A nanobody against an RBP11-like dimerisation domain

The target was the DNA-directed RNA polymerase RBP11-like dimerisation domain-containing protein from Opisthokonta.

Target sequence: MTMNNDELREEFPRLKRVNEYQVSIGNEDHTLMNILRYSINKKCEDVEYCGYTIPHPSEQISLFNVQFRESYKQNSENVYAALIEGLEGVEMIGKRLLEEIENFNK

Starting nanobody, numbered sequentially along the chain: QVQLQESGGGLVQAGGSLRLSCAASGTDDIIVYMGWYRQAPGKERELVAGIRYFGTIDYADSVKSRFTISRDNAKNTVYLQMNSLKPEDTAVYYCAAQLLYELNTLYWGQGTQVTVSS

Computed backbone of the complex, before any changes:
């Protein structure tokens, strides 16, 4: 790497397909991965297992896994659909908290 | 090309019930979102309820506890059970869908009329 972290964030794709159950997500660590895992496990009943690892903590690359129950094919398209739904769930968490803060300020 | 066909609308007395259905066809893409929207004369189209592929649900406050959304992914079909209907629920109800590989596009059905009389 010849560029600083801010420049790298803008120039490279962050999401890459690894296989039928796994993607890599660049420039993210436990912060996003934990809440994304929480959101998917909480809201997506057809997901049997959802988890992540950070194989090289110094590089901030996370490997994110989604395994489905028998009712769904195990393929990248279903993983992407679960990721989208999980990310929307994270957004809803933020929106909910903003609403509660606004209610305090009346 | 994806096509959305609504059904189940009609005329009903206040306090009654209706069940809307919307079937999607013409795509092999995963439908990551399906939702119901409504538009009364002179008003903007508004969200009623939405449901995602793995079951995450969002309801408008005005219909919470009275309406129930569900979907059958094998049939690419979304349902809206509408109970305790009020005259203010009178509108054209539209089905909408979002596809996995076209996230910036929302496809719309033709709409079905729901009329709630006093």
């Amino acid at each position: 790497m010849t560029m600083n972290n801010d420049e790298l964030r803008e120039e490279f794709p962050r999401l890459k397909r690894v296989n039928e159950y796994q993607v890599s997500i660049g420039n993210e660590d436990h912060t996003l991965m934990n809440i994304l895992r929480y959101s998917i496990n909480k809201k997506c009943e057809d997901v049997e297992y959802c988890g992540y690892t950070i194989p090289h903590p110094s590089e901030q690359i996370s490997l994110f896994n989604v395994q489905f129950r028998e009712s769904y094919k195990q393929n990248s398209e279903n993983v992407y659909a679960a990721l989208i739904e999980g990310l929307e769930g994270v957004e809803m968490i933020g929106k909910r908290l903003l609403e509660e803060i606004e209610n305090f300020n009346k | 090309q994806v096509q959305l066909q609504e059904s189940g609308g009609g005329l009903v007395q206040a306090g009654g019930s209706l069940r809307l259905s919307c079937a999607a066809s013409g795509t092999d893409d995963i439908i990551v979102y399906m939702g119901w929207y409504r538009q009364a004369p002179g008003k903007e189209r508004e969200l009623v309820a939405g449901i995602r592929y793995f079951g995450t649900i969002d309801y408008a406050d005005s219909v919470k506890s009275r309406f129930t959304i569900s979907r059958d992914n094998a049939k690419n079909t979304v349902y809206l059970q509408m109970n305790s209907l009020k005259p203010e629920d009178t509108a054209v109800y539209y089905c909408a869908a979002q596809l996995l590989y076209e996230l910036n596009t929302l496809y719309w059905g033709q709409g079905t009329q729901v009329t709630v009389s006093s």

All structures and outcomes here were computed, and none has been tested in the laboratory.

The first round made the replacement D29K in the nanobody's CDR1, and the modelled interaction got stronger. Neither side chain had a steady contact with the target. Elsewhere, the binder's I30 reached target A81 and its Y101 reached target Y80, while contacts with target Y72 were lost. Lysine may suit the acidic target surface better than aspartate, but no direct contact explained the gain. This variant became the current lead.

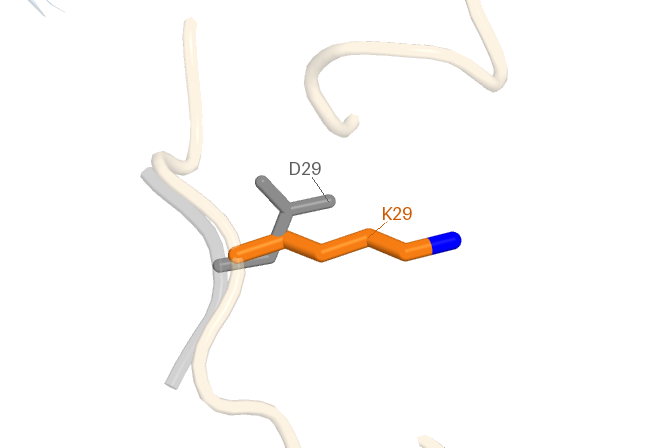
D29K, with no target residue near enough to draw; in the close-ups, old side chains are gray, new ones orange and target residues blue. In every panel, a dashed line is a polar contact in that particular model; the discussion ignores those that don't recur across predictions.

Next came R52K in CDR2, which was predicted to be neutral. Like arginine, lysine lay against target E85 and E88 and formed a salt bridge with E88. Either positive side chain seemed able to do the job, and the current lead kept its arginine.

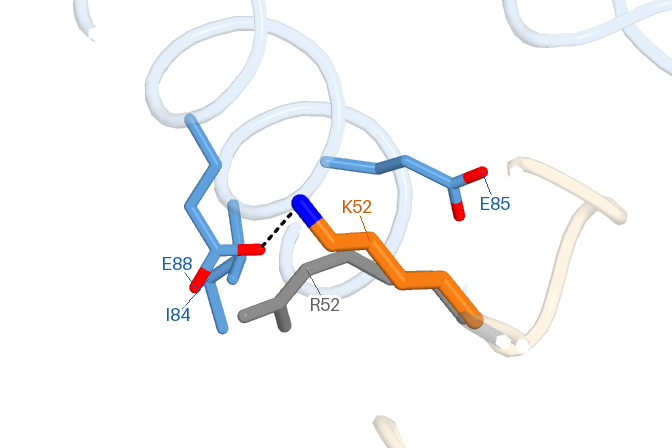
R52K with target I84, E85 and E88.

Round three combined R52N and Y53F in CDR2, and the modelled interaction got far weaker. The variant could not be placed reliably on the target and was dropped. Asparagine lacked the charge for the salt bridge to target E88, while phenylalanine removed the hydroxyl from a tyrosine that had only grazed target N78, A81 and E85. The lost charge was a plausible cause, though the two changes were not separated.

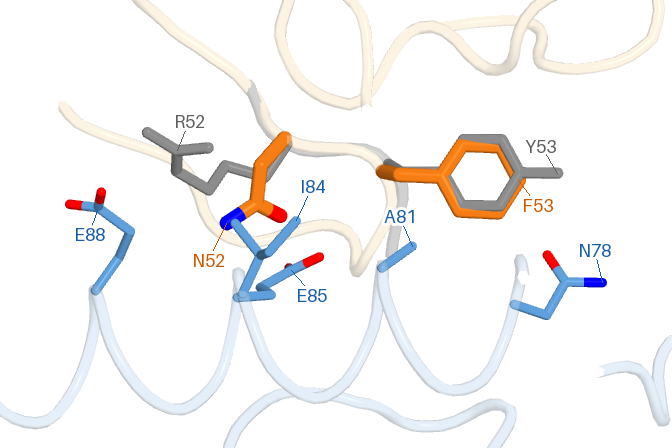
R52N and Y53F, laid onto the earlier design's pose, with target N78, A81, I84, E85 and E88.

With V32I in CDR1 and D58Q in CDR2, the nanobody was expected to be a weaker binder. Valine had rested against target A81, whereas the longer isoleucine met I84 instead. Position 58 merely brushed target M92 before and after. The extra bulk may have fitted poorly, but either replacement could have been responsible, and neither was kept.

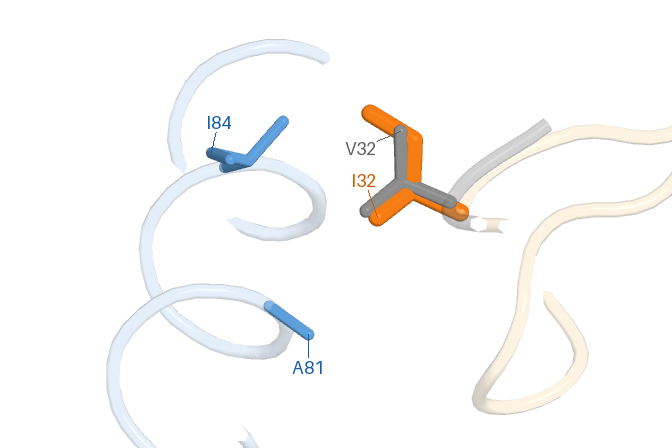
V32I with target A81 and I84.

The replacement T56H in CDR2 was predicted to be deleterious. Threonine had touched target K43 and E85, hydrogen bonding to E85 through both backbone and side chain. Histidine kept the backbone bond but switched its side-chain bond to K43. Perhaps the larger ring made this a poor exchange, and threonine stayed.

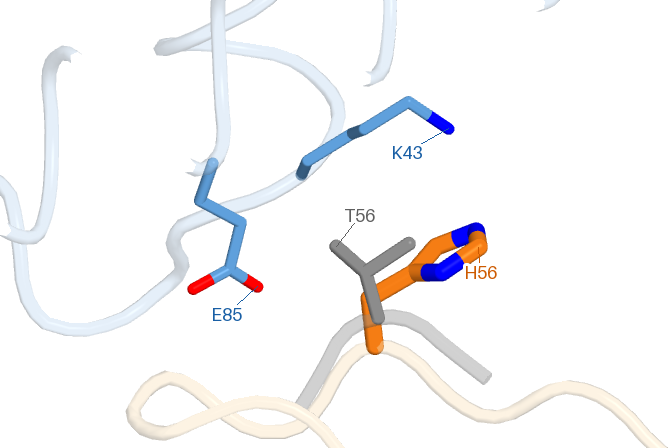
T56H with target K43 and E85.

Round six tried I30K in CDR1, giving what was expected to be a weaker binder. Isoleucine had covered target E77, N78 and A81. Lysine gained a hydrogen bond to N78 but left A81, and the binder's Y101 lost its hydrogen bond to E77. A branched, nonpolar side chain appeared to suit this helical patch better, even with a glutamate nearby, so I30 was retained.

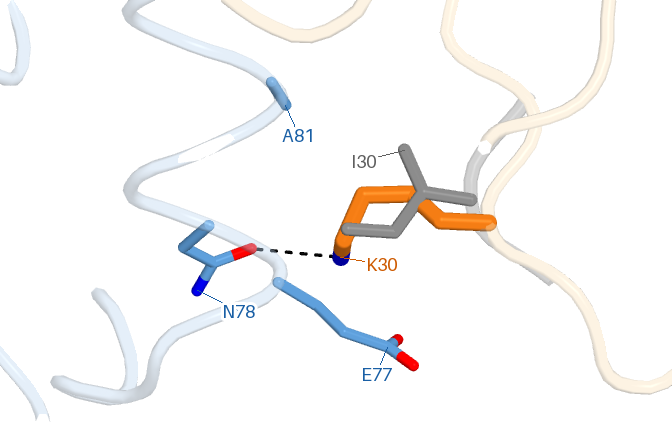
I30K with target E77, N78 and A81.

With T56D, the modelled interaction was essentially unchanged. Aspartate kept the backbone hydrogen bond to target E85 and traded threonine's side-chain bond for a salt bridge with target K43. The trade apparently broke even, possibly because aspartate was compact like threonine and unlike histidine. The current lead stood.

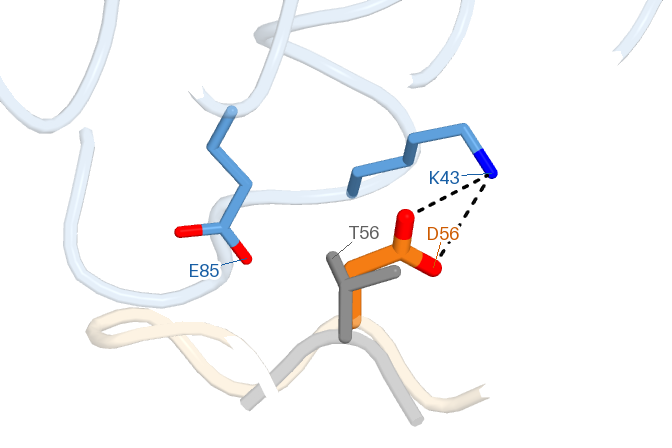
T56D with target K43 and E85.

Round eight paired Y53F with L100M in CDR3, and the modelled interaction got weaker. Phenylalanine settled against target Y72, and methionine extended leucine's contact with target E77 to Y80 and I84. However, the binder's I30, V32 and Y101 lost contact with target N78, A81 and Y80, respectively. The local gains may have come at their neighbours' expense, and the pair was discarded.

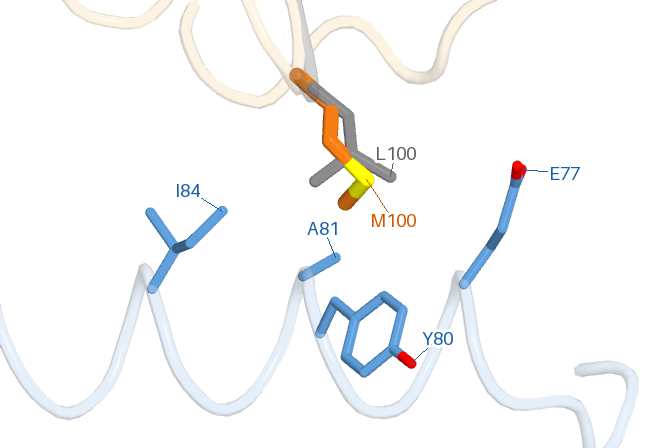
L100M with target E77, Y80, A81 and I84.

Together, I30D and Y101A, in CDR1 and CDR3, were predicted to be strongly deleterious. No dependable binding pose emerged. Aspartate put a negative charge where isoleucine had touched target E77, and alanine removed a tyrosine that had hydrogen bonded to E77 and leaned on target Y80. Either change could have undermined this patch, and both were abandoned.

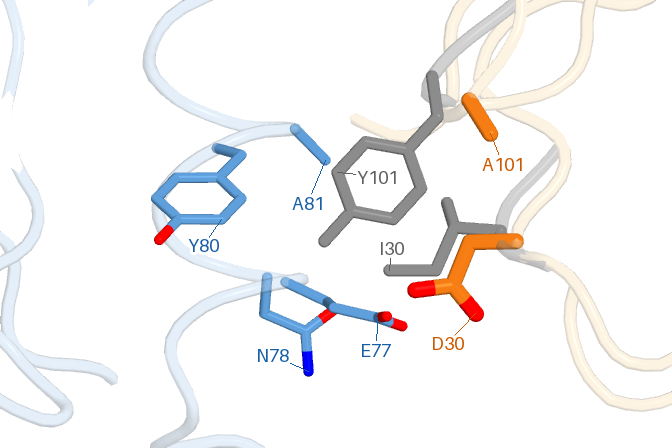
I30D and Y101A, laid onto the earlier design's pose, with target E77, N78, Y80 and A81.

Round ten introduced Y53D and G55A in CDR2, and the result was expected to be a much weaker binder. Its position on the target was again uncertain. Aspartate would have brought negative charge close to target E85, and alanine replaced a glycine whose backbone had bonded to that same glutamate. Repulsion was one possible explanation, but the pair left the cause open. The current lead was unchanged.

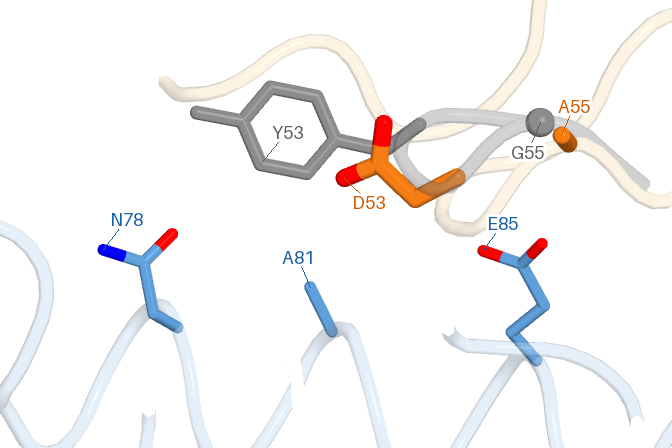
Y53D and G55A, laid onto the earlier design's pose, with target N78, A81 and E85.

The single replacement G55H was predicted to be beneficial. Histidine preserved glycine's backbone hydrogen bond to target E85 and added a side chain that touched and hydrogen bonded to E45, in a target loop. The binder's Y53 gained a backbone bond to E85, and its F54 gained one to the backbone of E45 while leaving target D46. This richer polar network probably explained the gain, and position 55 evidently had room for a side chain. The variant became the current lead.

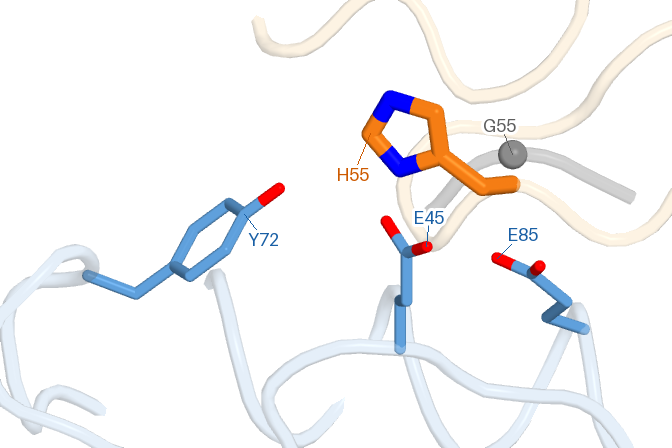
G55H with target E45, Y72 and E85.

Round twelve combined R52K with L100I, and the modelled interaction got stronger. Lysine maintained the salt bridge to target E88. Where leucine had touched only target E77, isoleucine also lay against Y80, A81 and I84. The binder's I30 and Y53 gained backbone hydrogen bonds to target E77 and Y72, respectively, although H55 lost its backbone bond to target E85 and V32 left target A81.

Since R52K alone had been neutral in an earlier background, isoleucine was the likelier contributor, though it was never tested alone. Methionine had reached much of the same surface in a pair that fared worse, so shape may have mattered as well as reach. Both replacements entered the current lead.

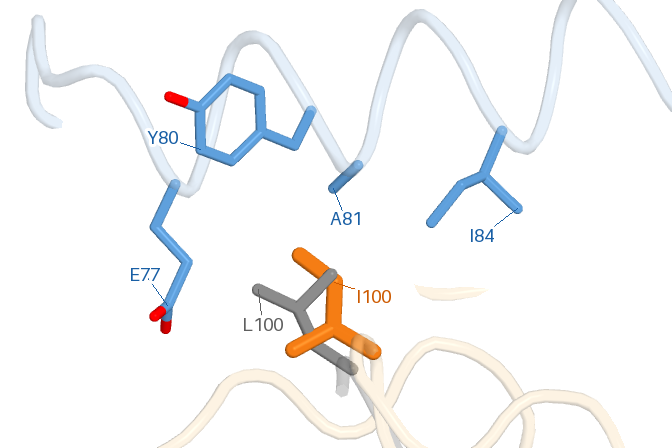
L100I with target E77, Y80, A81 and I84.

The pair K52L and Y101D was predicted to be highly deleterious. The model found no convincing way to seat this variant. Leucine could not form the salt bridge to target E88, and aspartate replaced the aromatic ring beside target Y80 with a charge likely to repel E77. The damage could not be assigned to either alone, and neither went forward.

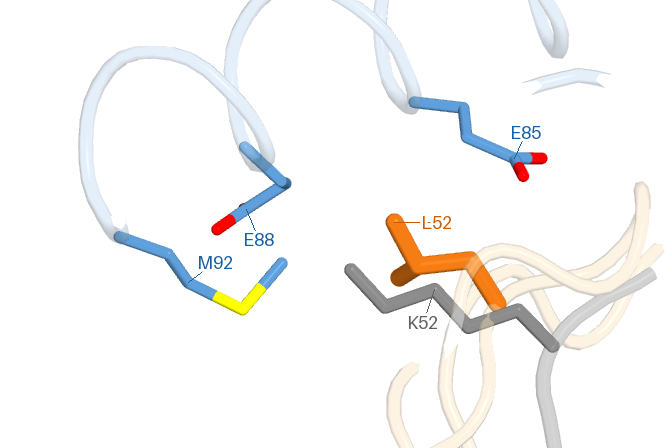
K52L with target E85, E88 and M92.

Round fourteen made Y53M and F54Y in CDR2, for an expected weaker binder. By now Y53 was well engaged, touching target Y72, N78 and A81 and hydrogen bonding to Y72, N78 and E85, whereas methionine made only glancing contact. F54 had nestled among target C44, F68, Y72, A81, A82 and E85. Tyrosine there bonded to the backbones of target E45 and N78 but left Y72, and the binder's I30 lost its hold on the target helix. The pair was set aside.

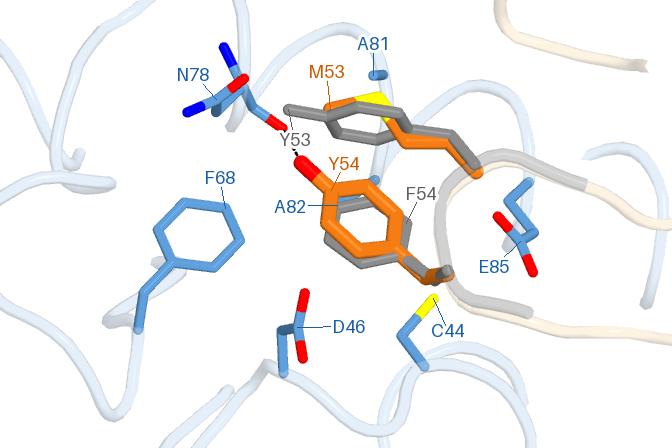
F54Y and Y53M with target C44, D46, F68, N78, A81, A82 and E85.

When F54Y was made alone, the modelled interaction also got weaker. Tyrosine again bonded to the backbone of target N78 and touched D46 instead of Y72, while the binder's Y53 lost its contacts with target Y72 and its packing against N78. This suggested that fitting a hydroxyl into the largely nonpolar pocket disturbed the neighbouring residue. Phenylalanine remained.

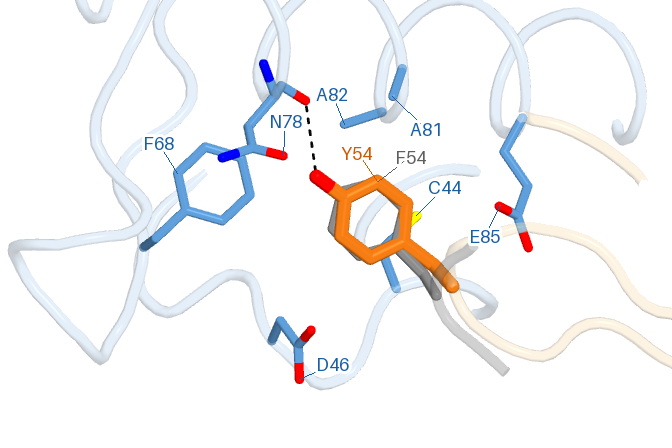
F54Y with target C44, D46, F68, N78, A81, A82 and E85.

In CDR3, Y101F with L103I was predicted to be deleterious. Phenylalanine still met target Y80 but, lacking the hydroxyl, lost the hydrogen bond and contact with E77. Isoleucine did not sustain leucine's contact with target I84. The binder's I30 and H55 also lost hydrogen bonds. Both conservative changes thus gave something up, and the current lead stayed.

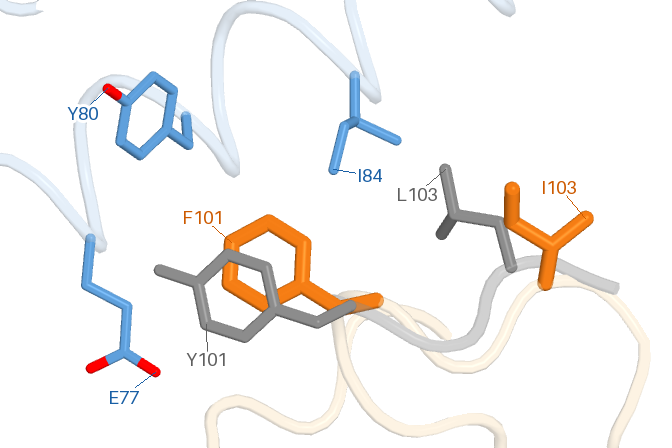
Y101F and L103I with target E77, Y80 and I84.

Round seventeen tried L103R, and the modelled interaction became far weaker. Arginine formed salt bridges with target E88 and E91 but gave up leucine's contact with I84, and the binder's I30 and I100 loosened their hold on target E77. Exposed salt bridges compete with water, and these apparently could not repay the lost packing. The replacement was rejected.

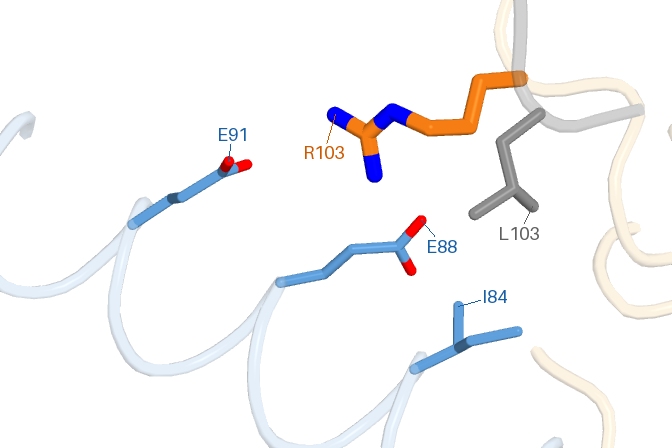
L103R with target I84, E88 and E91.

The best design overall came from round twelve and carried D29K, R52K, G55H and L100I. It had a confidently modelled interface and was expected to be a much stronger binder than the starting nanobody.

Final sequence: QVQLQESGGGLVQAGGSLRLSCAASGTDKIIVYMGWYRQAPGKERELVAGIKYFHTIDYADSVKSRFTISRDNAKNTVYLQMNSLKPEDTAVYYCAAQLIYELNTLYWGQGTQVTVSS

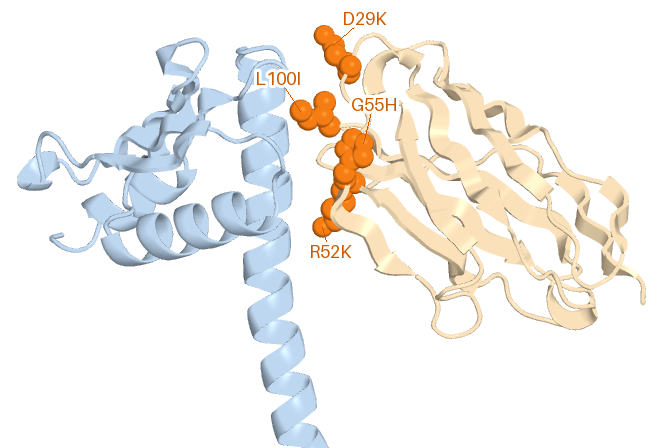
The final complex, with the target pale blue, the binder pale orange and side chains that differ from the start as orange spheres.

For this target, the predictions favored nonpolar packing along the helix from E77 to E88, with polar contacts around it. The binder's F54 filled the pocket by target C44, F68 and A82, preferably without a hydroxyl. Isoleucines at binder positions 30 and 100 covered the surface around target E77 and A81, and L103 met target I84. Tyrosines at 53 and 101 supplied both rings and hydrogen bonds, and histidine at 55 reached target E45 and Y72. Position 52 appeared to need lysine or arginine for target E88, position 56 suited a small polar residue, and position 29 preferred lysine to aspartate.

The predictions argued against trading the nonpolar side chains at 30 and 103 for charged ones and, on the evidence of paired replacements only, against removing the charge at 52 or placing aspartate at 30, 53 or 101. A new hydrogen bond or salt bridge was not enough when it came at the cost of existing packing.